Target, the copper chaperone PCu(A)C from Halieaceae: MFRRFLSALAAALVSVAVPAADEPDISGESGIAIESAWVRALPPTVKNTAAYLAVTNNSESAQAVVAARSDVAAKVEIHTTVHQDGMVRMQQLPGVALAQGETVAFAPGGTHLMLLGLAYPLVPGDEVELCLVFATGSEACTTAQVRRDEGGGHQHH

Starting design, a 66-residue minibinder: MREELSKEEYKKFYNELKEAAKKGDKERFEKVLNELYKKVKKMGKKARSQFDDLDIMLTALLVYGQ

Predicted starting complex, target first:
């Protein structure tokens, strides 16, 4: 004599859509993140330019950038600017070490990528792919914006 | 504080660096580049961008012939 009728089978799943606040930024292979990548726009007769970025090693081991490449350049080299005695000198680096959890900035006045033998002129607003090559042989790639400078003030006279 | 090199200043340094680079005169090139650096470090961000432009462009001419 159970007229209980309350069969609890009706799991009314109220699907509350929780927005994922996380956008994938630049997530490289093996826990490498590359951010703020850009390429310097120079006069169209110039066949070489520089690229800049920030790279973070979120992997569980030390990493080293040992090369770079881009389809828009015949060769990419790692260069740094050394400041000594109020003087500046540019030199090529064989690589850049990334400790676990370290962010290294490739920035104007410091370490940067030299893009050599550009296939065509790069103009502001263009996008190019940059790839870092690690000592392990893995790569991490990002899209870089072609720009006149680091950003900020955008006035031209 | 000044924000940028004047048009005349920019042209002067461009021409001096370009001439030194074309001759392969590394000593002259470095001297002119460092003169420009000392001037620019007292200026705003646009002048630093002008320095970086000249440095990247004309160092490549000195070193790679282009």
């Amino acid at each position: 004599m159970f007229r209980r009728f309350l069969s609890a089978l009706a799991a009314a799943l109220v699907s509350v859509a929780v927005p994922a606040a996380d956008e994938p930024d630049i997530s490289g292979e093996s826990g490498i993140a590359i951010e703020s990548a850009w390429v310097r726009a120079l006069p169209p007769t110039v066949k070489n330019t520089a690229a800049y970025l920030a790279v973070t090693n979120n992997s569980e081991s030390a990493q080293a950038v040992v090369a770079a490449r881009s389809d828009v350049a015949a060769k990419v080299e790692i260069h740094t600017t050394v400041h000594q005695d109020g003087m500046v000198r540019m030199q090529q680096l064989p690589g850049v070490a990334l400790a676990q959890g370290e962010t290294v900035a490739f920035a104007p006045g410091g370490t940067h990528l030299m893009l050599l033998g550009l296939a065509y002129p790069l103009v502001p607003g263009d996008e190019v792919e940059l790839c870092l090559v690690f000592a392990t042989g893995s790569e991490a790639c990002t899209t870089a914006q072609v720009r006149r400078d680091e950003g900020g003030g955008h006035q031209h006279h | 504080m000044r924000e940028e090199l004047s048009k005349e200043e920019y042209k002067k340094f461009y021409n001096e660096l370009k001439e030194a680079a074309k001759k392969g005169d590394k000593e002259r090139f470095e001297k002119v580049l460092n003169e420009l650096y000392k001037k620019v470090k007292k200026m705003g961000k646009k002048a630093r961008s002008q320095f970086d432009d000249l440095d990247i462009m004309l160092t490549a001419l000195l070193v790679y012939g282009q």

The site is a set of target strands and their adjoining loops. On the binder's third helix, Asp52 and Asp53 form salt bridges with target Arg40, Ile56 rests against target Leu42, Thr49, Ala50 and Met114, and Tyr64 hydrogen-bonds to target Glu77. From the second helix, Asn34 and Tyr37 reach the target stretch from His83 to Val88. All structures and binding effects here are computed, not measured. Each variant is made from the working design, the best one so far, and compared with it.

Asparagine in place of Asp53, on the binder's third helix, is predicted to be neutral. Salt bridges to target Arg40 and Arg148 give way to a hydrogen bond with Arg40, and binder Tyr37 loses its hydrogen bond to target His83. The charge seems dispensable, but with no gain, Asp53 stays.

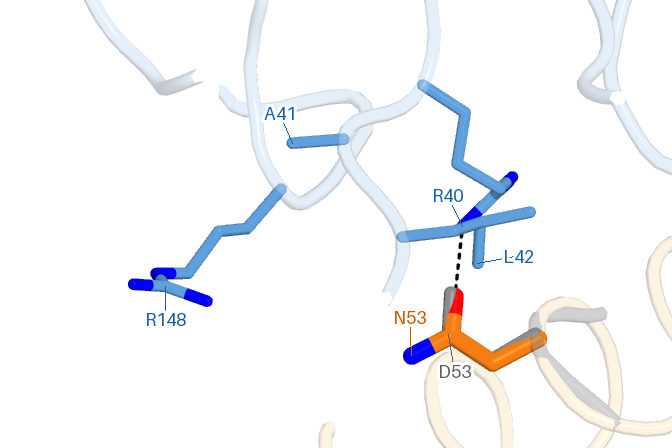
Asparagine (orange) in place of Asp53 (gray), with target Arg40, Leu42 and Arg148 in blue. Throughout, dashed lines are the polar contacts of just the one model drawn; some don't hold up in repeat predictions, and the text doesn't count them.

With aspartate in place of Ser49, a turn earlier, predicted affinity is higher. Serine only grazes target Arg40, Arg148 and Asp149, while aspartate sits near the like charge of Asp149, which does not explain the gain. The nearby arginines may compensate, and binder Tyr37 also picks up target Gly86. This becomes the working design.

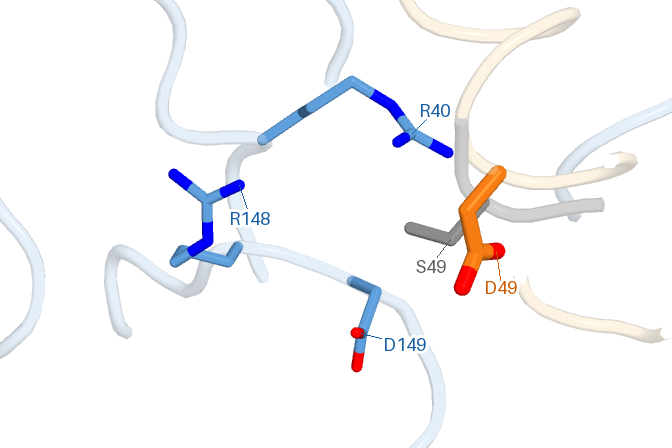
Aspartate in place of Ser49, beside target Arg40, Arg148 and Asp149.

A variant with tryptophan in place of Glu30 and leucine in place of Phe51 is predicted to bind far worse. The original residues, on the second and third helices, only brush target Arg89 and Val88 respectively. The variant cannot be placed reliably on the target, and the two effects cannot be separated.

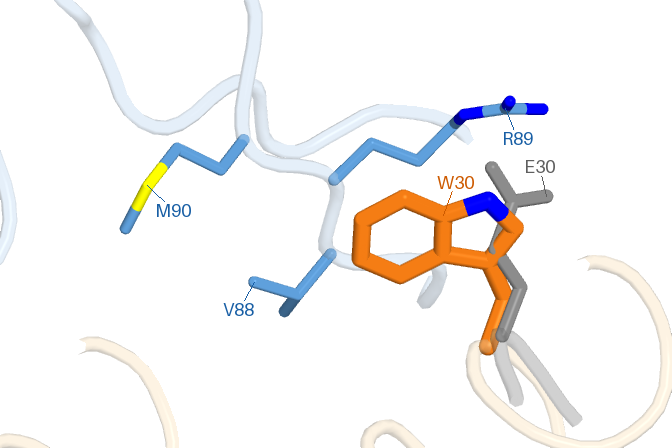
Tryptophan in place of Glu30, with target Val88, Arg89 and Met90.

Valine in place of Asp49 lowers predicted affinity. It removes the like charge near target Asp149, yet leaves the binding geometry uncertain. A branched, nonpolar side chain may suit neither the helix nor these charged surroundings.

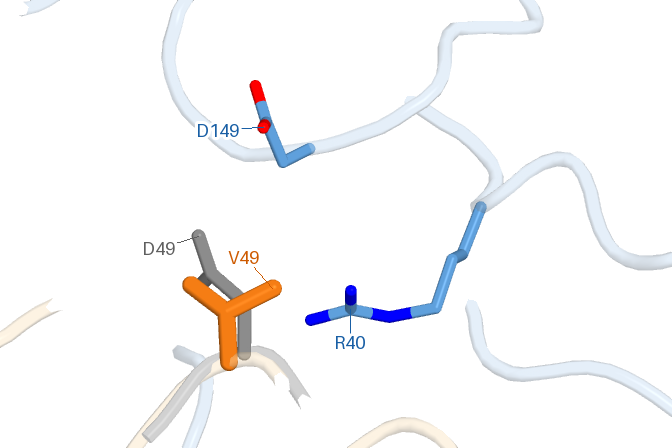
Valine in place of Asp49, with target Arg40 and Asp149.

Glutamine in place of Phe51 is predicted to be strongly deleterious. Phenylalanine makes only glancing contact with target Val88, but this variant yields no dependable model of the complex. The ring may matter mainly for the binder's own packing.

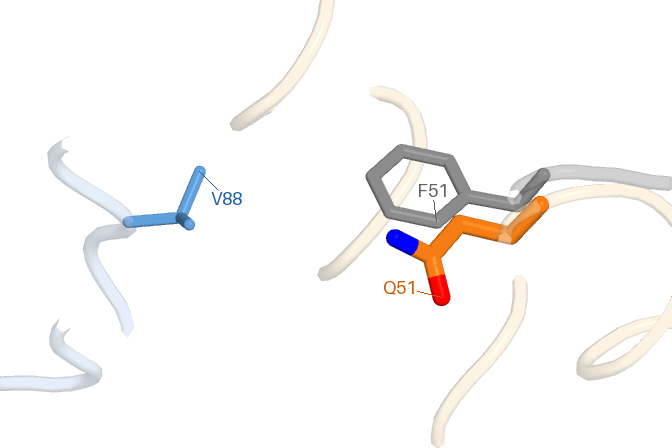
Glutamine in place of Phe51, with target Val88.

Predicted affinity is much lower with leucine in place of Asn34 and tyrosine in place of Lys45. Asn34 lies against target Met87 and Val88 and hydrogen-bonds to the Val88 backbone, whereas Lys45, on the third helix, hardly reaches target Glu150. No clear binding mode remains. Leucine's side chain cannot make that bond, a plausible cause, though tyrosine may contribute.

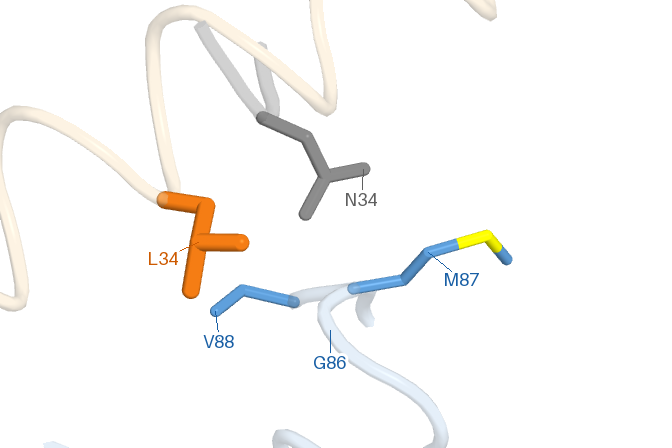
Leucine in place of Asn34, with target Gly86, Met87 and Val88.

With alanine in place of Leu33, on the second helix, the design is predicted to bind far worse. Leucine only skims target Val88, so direct contact hardly explains why the binder's placement becomes uncertain. Alanine may be too small to support the local packing.

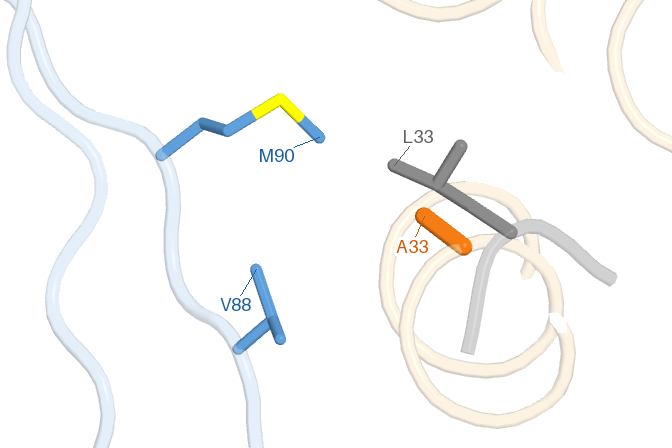
Alanine in place of Leu33, with target Val88 and Met90.

Phenylalanine in place of Asp55, on the third helix, is predicted to be beneficial. Aspartate scarcely meets target Met90, while the ring settles against target Thr81, Val88, Arg89 and Met90. It probably covers a largely nonpolar patch that a short carboxylate cannot use. Phe55 is carried forward.

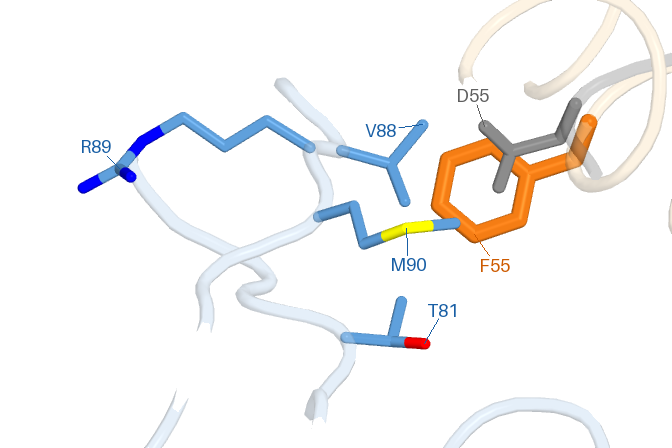
Phenylalanine in place of Asp55, with target Thr81, Val88, Arg89 and Met90.

Glutamate in place of both Lys46 and Asp52 gives higher predicted affinity. Binder position 46 has no persistent target contact before or after. Position 52 trades its salt bridge with target Arg40 for contact with target Pro108 and a hydrogen bond to the Gly109 backbone. The longer reach may help, but neither replacement is tested alone. Both enter the working design.

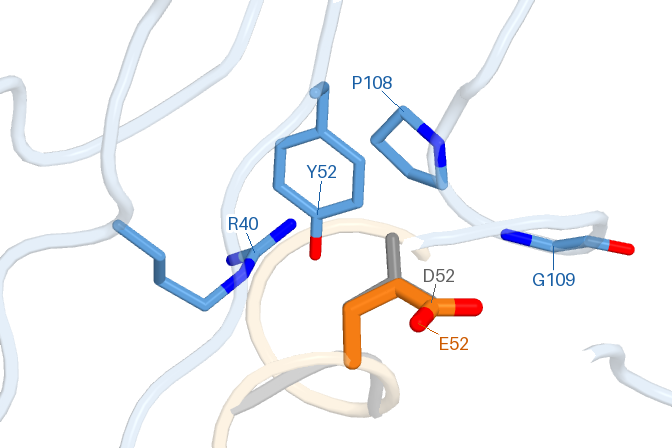
Glutamate in place of Asp52, with target Arg40, Tyr52, Pro108 and Gly109.

Serine in place of Asp53 leaves predicted affinity about the same. A hydrogen bond replaces the salt bridge to target Arg40, and contact with target Leu42 disappears. As with asparagine, a neutral polar partner for the arginine appears sufficient. The working design keeps aspartate.

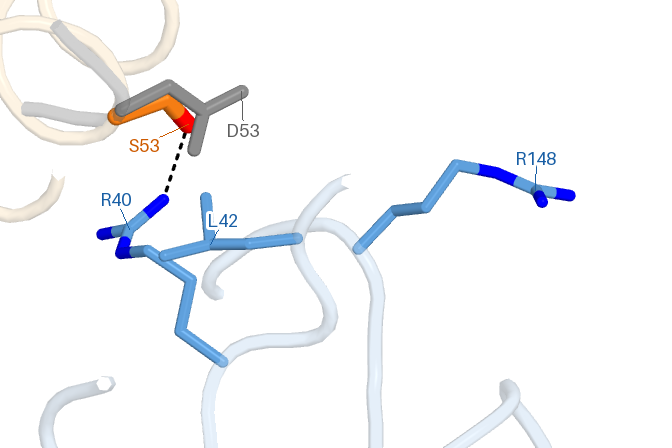
Serine in place of Asp53, with target Arg40, Leu42 and Arg148.

The variant with arginine in place of Leu33 and asparagine in place of Asp49 is predicted to bind better. Arginine keeps the packing that leucine by now makes with target Val88, bonds to its backbone and reaches target Arg89. Asparagine rests on target Asp149 without the charge conflict and hydrogen-bonds to target Arg40 and the Arg148 backbone. Either could account for the gain, and both are kept.

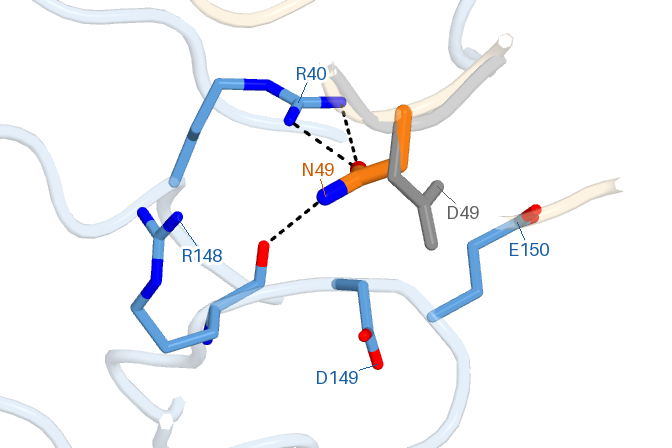
Asparagine in place of Asp49, with target Arg40, Arg148 and Asp149.

Together, leucine in place of Glu52 and serine in place of Thr59 are predicted to be strongly deleterious. Leucine still meets target Pro108, but serine, lacking threonine's methyl group, nearly loses target Met90. Binder Phe55 also parts from target Val88. Looser packing there or lost polarity at position 52 could be responsible.

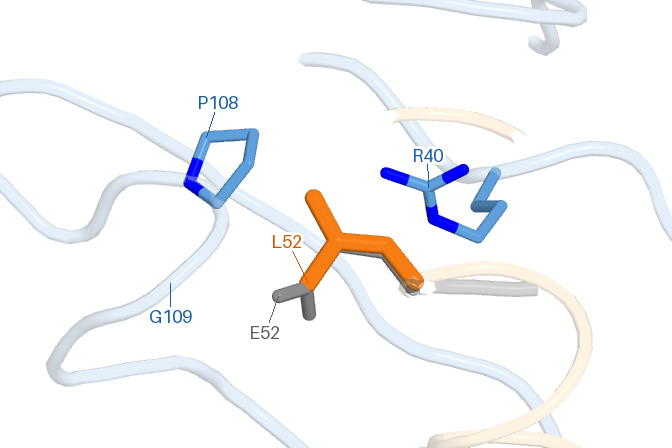
Leucine in place of Glu52, with target Arg40, Pro108 and Gly109.

Histidine in place of Glu4, in a loop near the binder's N-terminus, is predicted to be neutral. Neither residue holds a lasting contact with the target. Binder Met57 gains contact with target Leu42 without evident benefit, and the replacement is not kept.

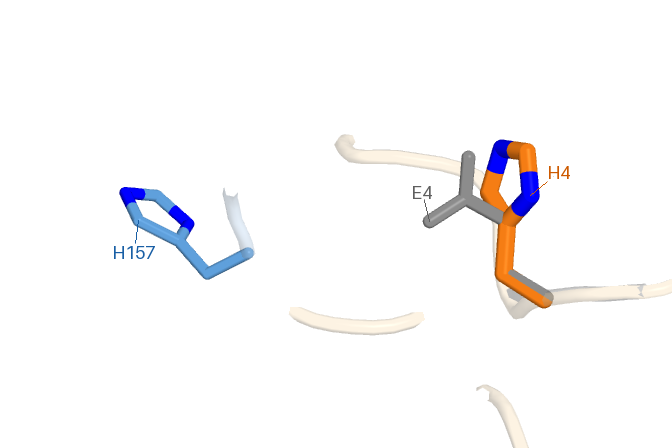
Histidine in place of Glu4, with target His157.

Leucine in place of Glu4 with methionine in place of Glu52 makes predicted affinity much lower. Position 4 stays free of steady contact, while methionine adds target Gly109 to the Pro108 contact. Binder Ile56 loses target His112, and binder Glu46 is no longer near target Asp149. Both variants with a nonpolar residue 52 fare poorly, suggesting a polar preference, although each carries a second replacement.

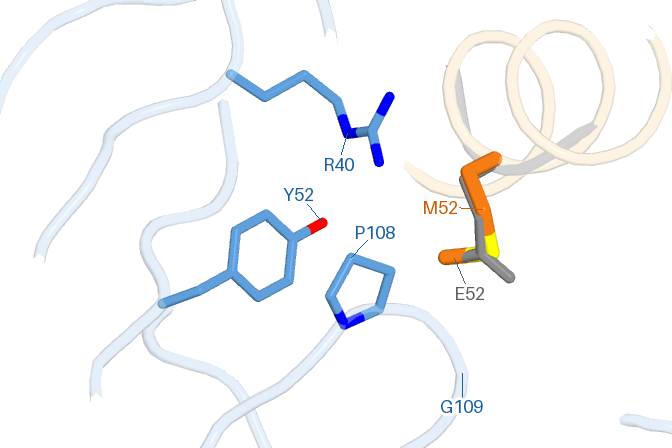
Methionine in place of Glu52, with target Arg40, Tyr52, Pro108 and Gly109.

Methionine in place of Ile56 is predicted to be deleterious. Isoleucine fits against target Thr49, Ala50, His112 and Met114; methionine keeps Ala50 and His112 but exchanges the others for target Met90. Both side chains are hydrophobic, so shape probably matters here.

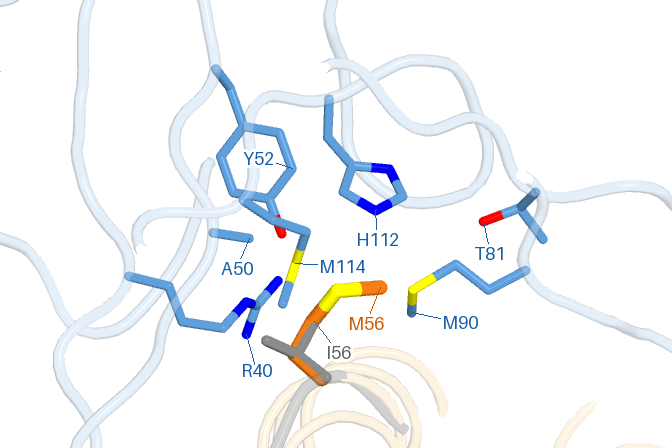
Methionine in place of Ile56, with target Ala50, Met90, His112 and Met114.

With methionine in place of Asp53 and threonine in place of Ile56, the design is predicted to bind far worse. The binder shifts: residue 53 leaves target Arg40 for target Ala73, Ala74 and Ala119, and residue 56 has no stable partner. Binder Arg33 and Asn34 lose contacts too. Removing a polar contact and hydrophobic bulk at once may unseat the helix.

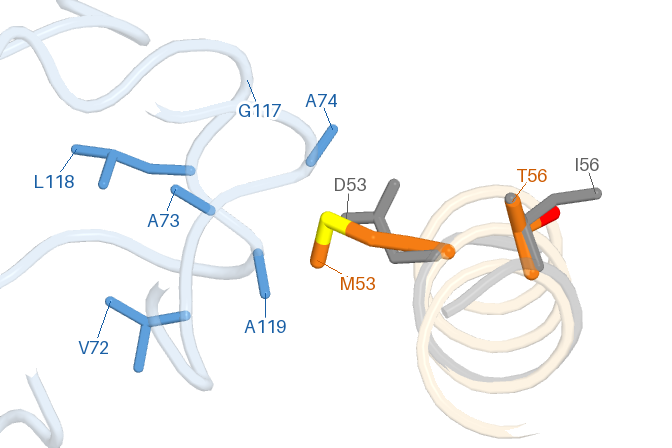
Methionine in place of Asp53 and threonine in place of Ile56, with the old binder overlaid on the new pose near target Ala73, Ala74 and Ala119.

Leucine in place of Ala60, on the third helix, sharply lowers predicted affinity. Alanine touches target Asn48, and leucine additionally reaches target Met114 and Leu116, but the backbone of binder Gln66 loses its hydrogen bond to Asn48. The extra bulk may prop up the end of the helix.

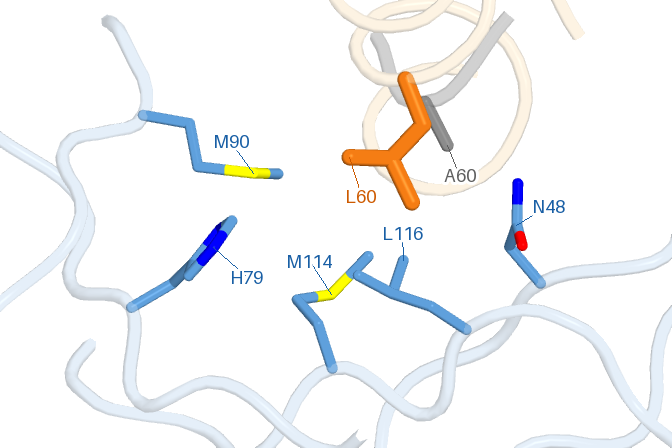
Leucine in place of Ala60, with target Asn48, Met114 and Leu116.

Methionine in place of Phe55 combined with threonine in place of Ile56 is predicted to be highly deleterious. Of the ring's target partners, methionine retains only Met90. Threonine keeps most of isoleucine's, swapping target His112 for Leu42, but offers less nonpolar surface. Either replacement may weaken the central packing.

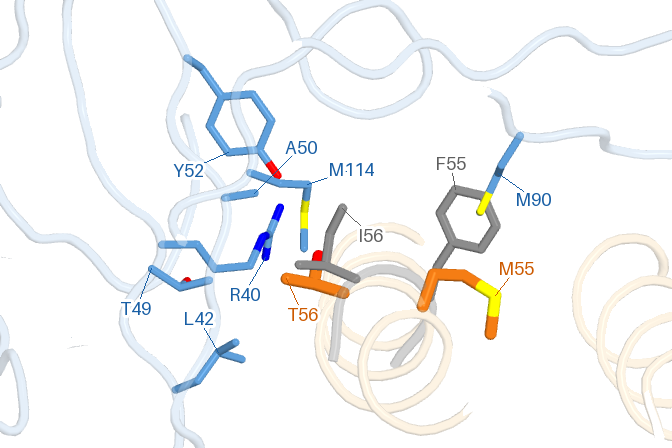
Methionine in place of Phe55 and threonine in place of Ile56, with target Leu42, Thr49, Ala50, Met90 and Met114.

Predicted affinity is far lower with serine in place of Ile56. Where isoleucine sits against target Thr49, Ala50, His112 and Met114, serine gives no trustworthy bound arrangement. Like the other replacements here, this points to a need for a sizeable, well-fitting hydrophobic side chain.

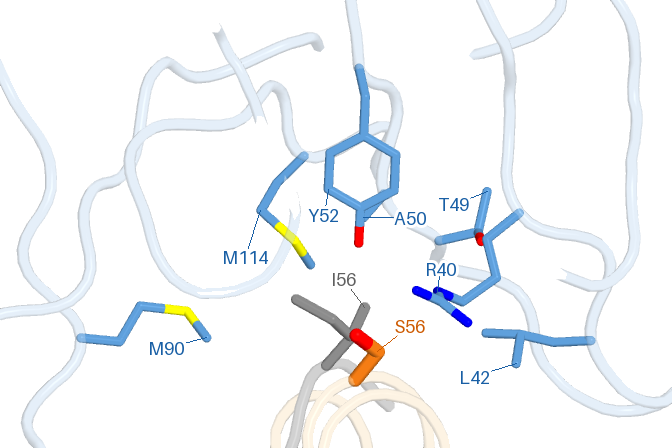
Serine in place of Ile56, with target Thr49, Ala50 and Met114.

The best design overall carries Arg33, Glu46, Asn49, Glu52 and Phe55. Its interface is modelled with confidence, and it is predicted to bind far better than the starting design.

Final sequence: MREELSKEEYKKFYNELKEAAKKGDKERFEKVRNELYKKVKKMGKEARNQFEDLFIMLTALLVYGQ

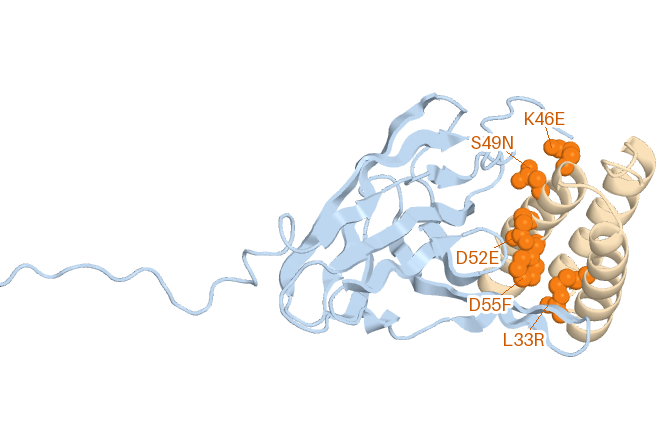
The final complex, with the target pale blue, the binder pale orange and side chains that differ from the start as orange spheres.

The predictions favor a hydrophobic center on the binder's third helix: isoleucine at 56 against target Thr49, Ala50, His112 and Met114, and an aromatic ring at 55 over target Thr81, Val88, Arg89 and Met90. Binder Thr59 adjoins this patch, and position 60 is best left small. Toward target Arg40 they favor polar binder residues, with asparagine at 49 and aspartate, asparagine or serine at 53. Glutamate at 52, facing target Pro108, is supported only by paired replacements.

On the second helix, the favored design has Arg33 and Asn34 bonding to the target's Val88 backbone. Binder Tyr37 and Tyr64, never varied, add hydrogen bonds to target His83 and Glu77. The predictions argue against shrinking binder residue 33, replacing Phe51 despite its slight contact, making 56 polar or adding bulk at 60, and against nonpolar side chains at 49 and probably 52.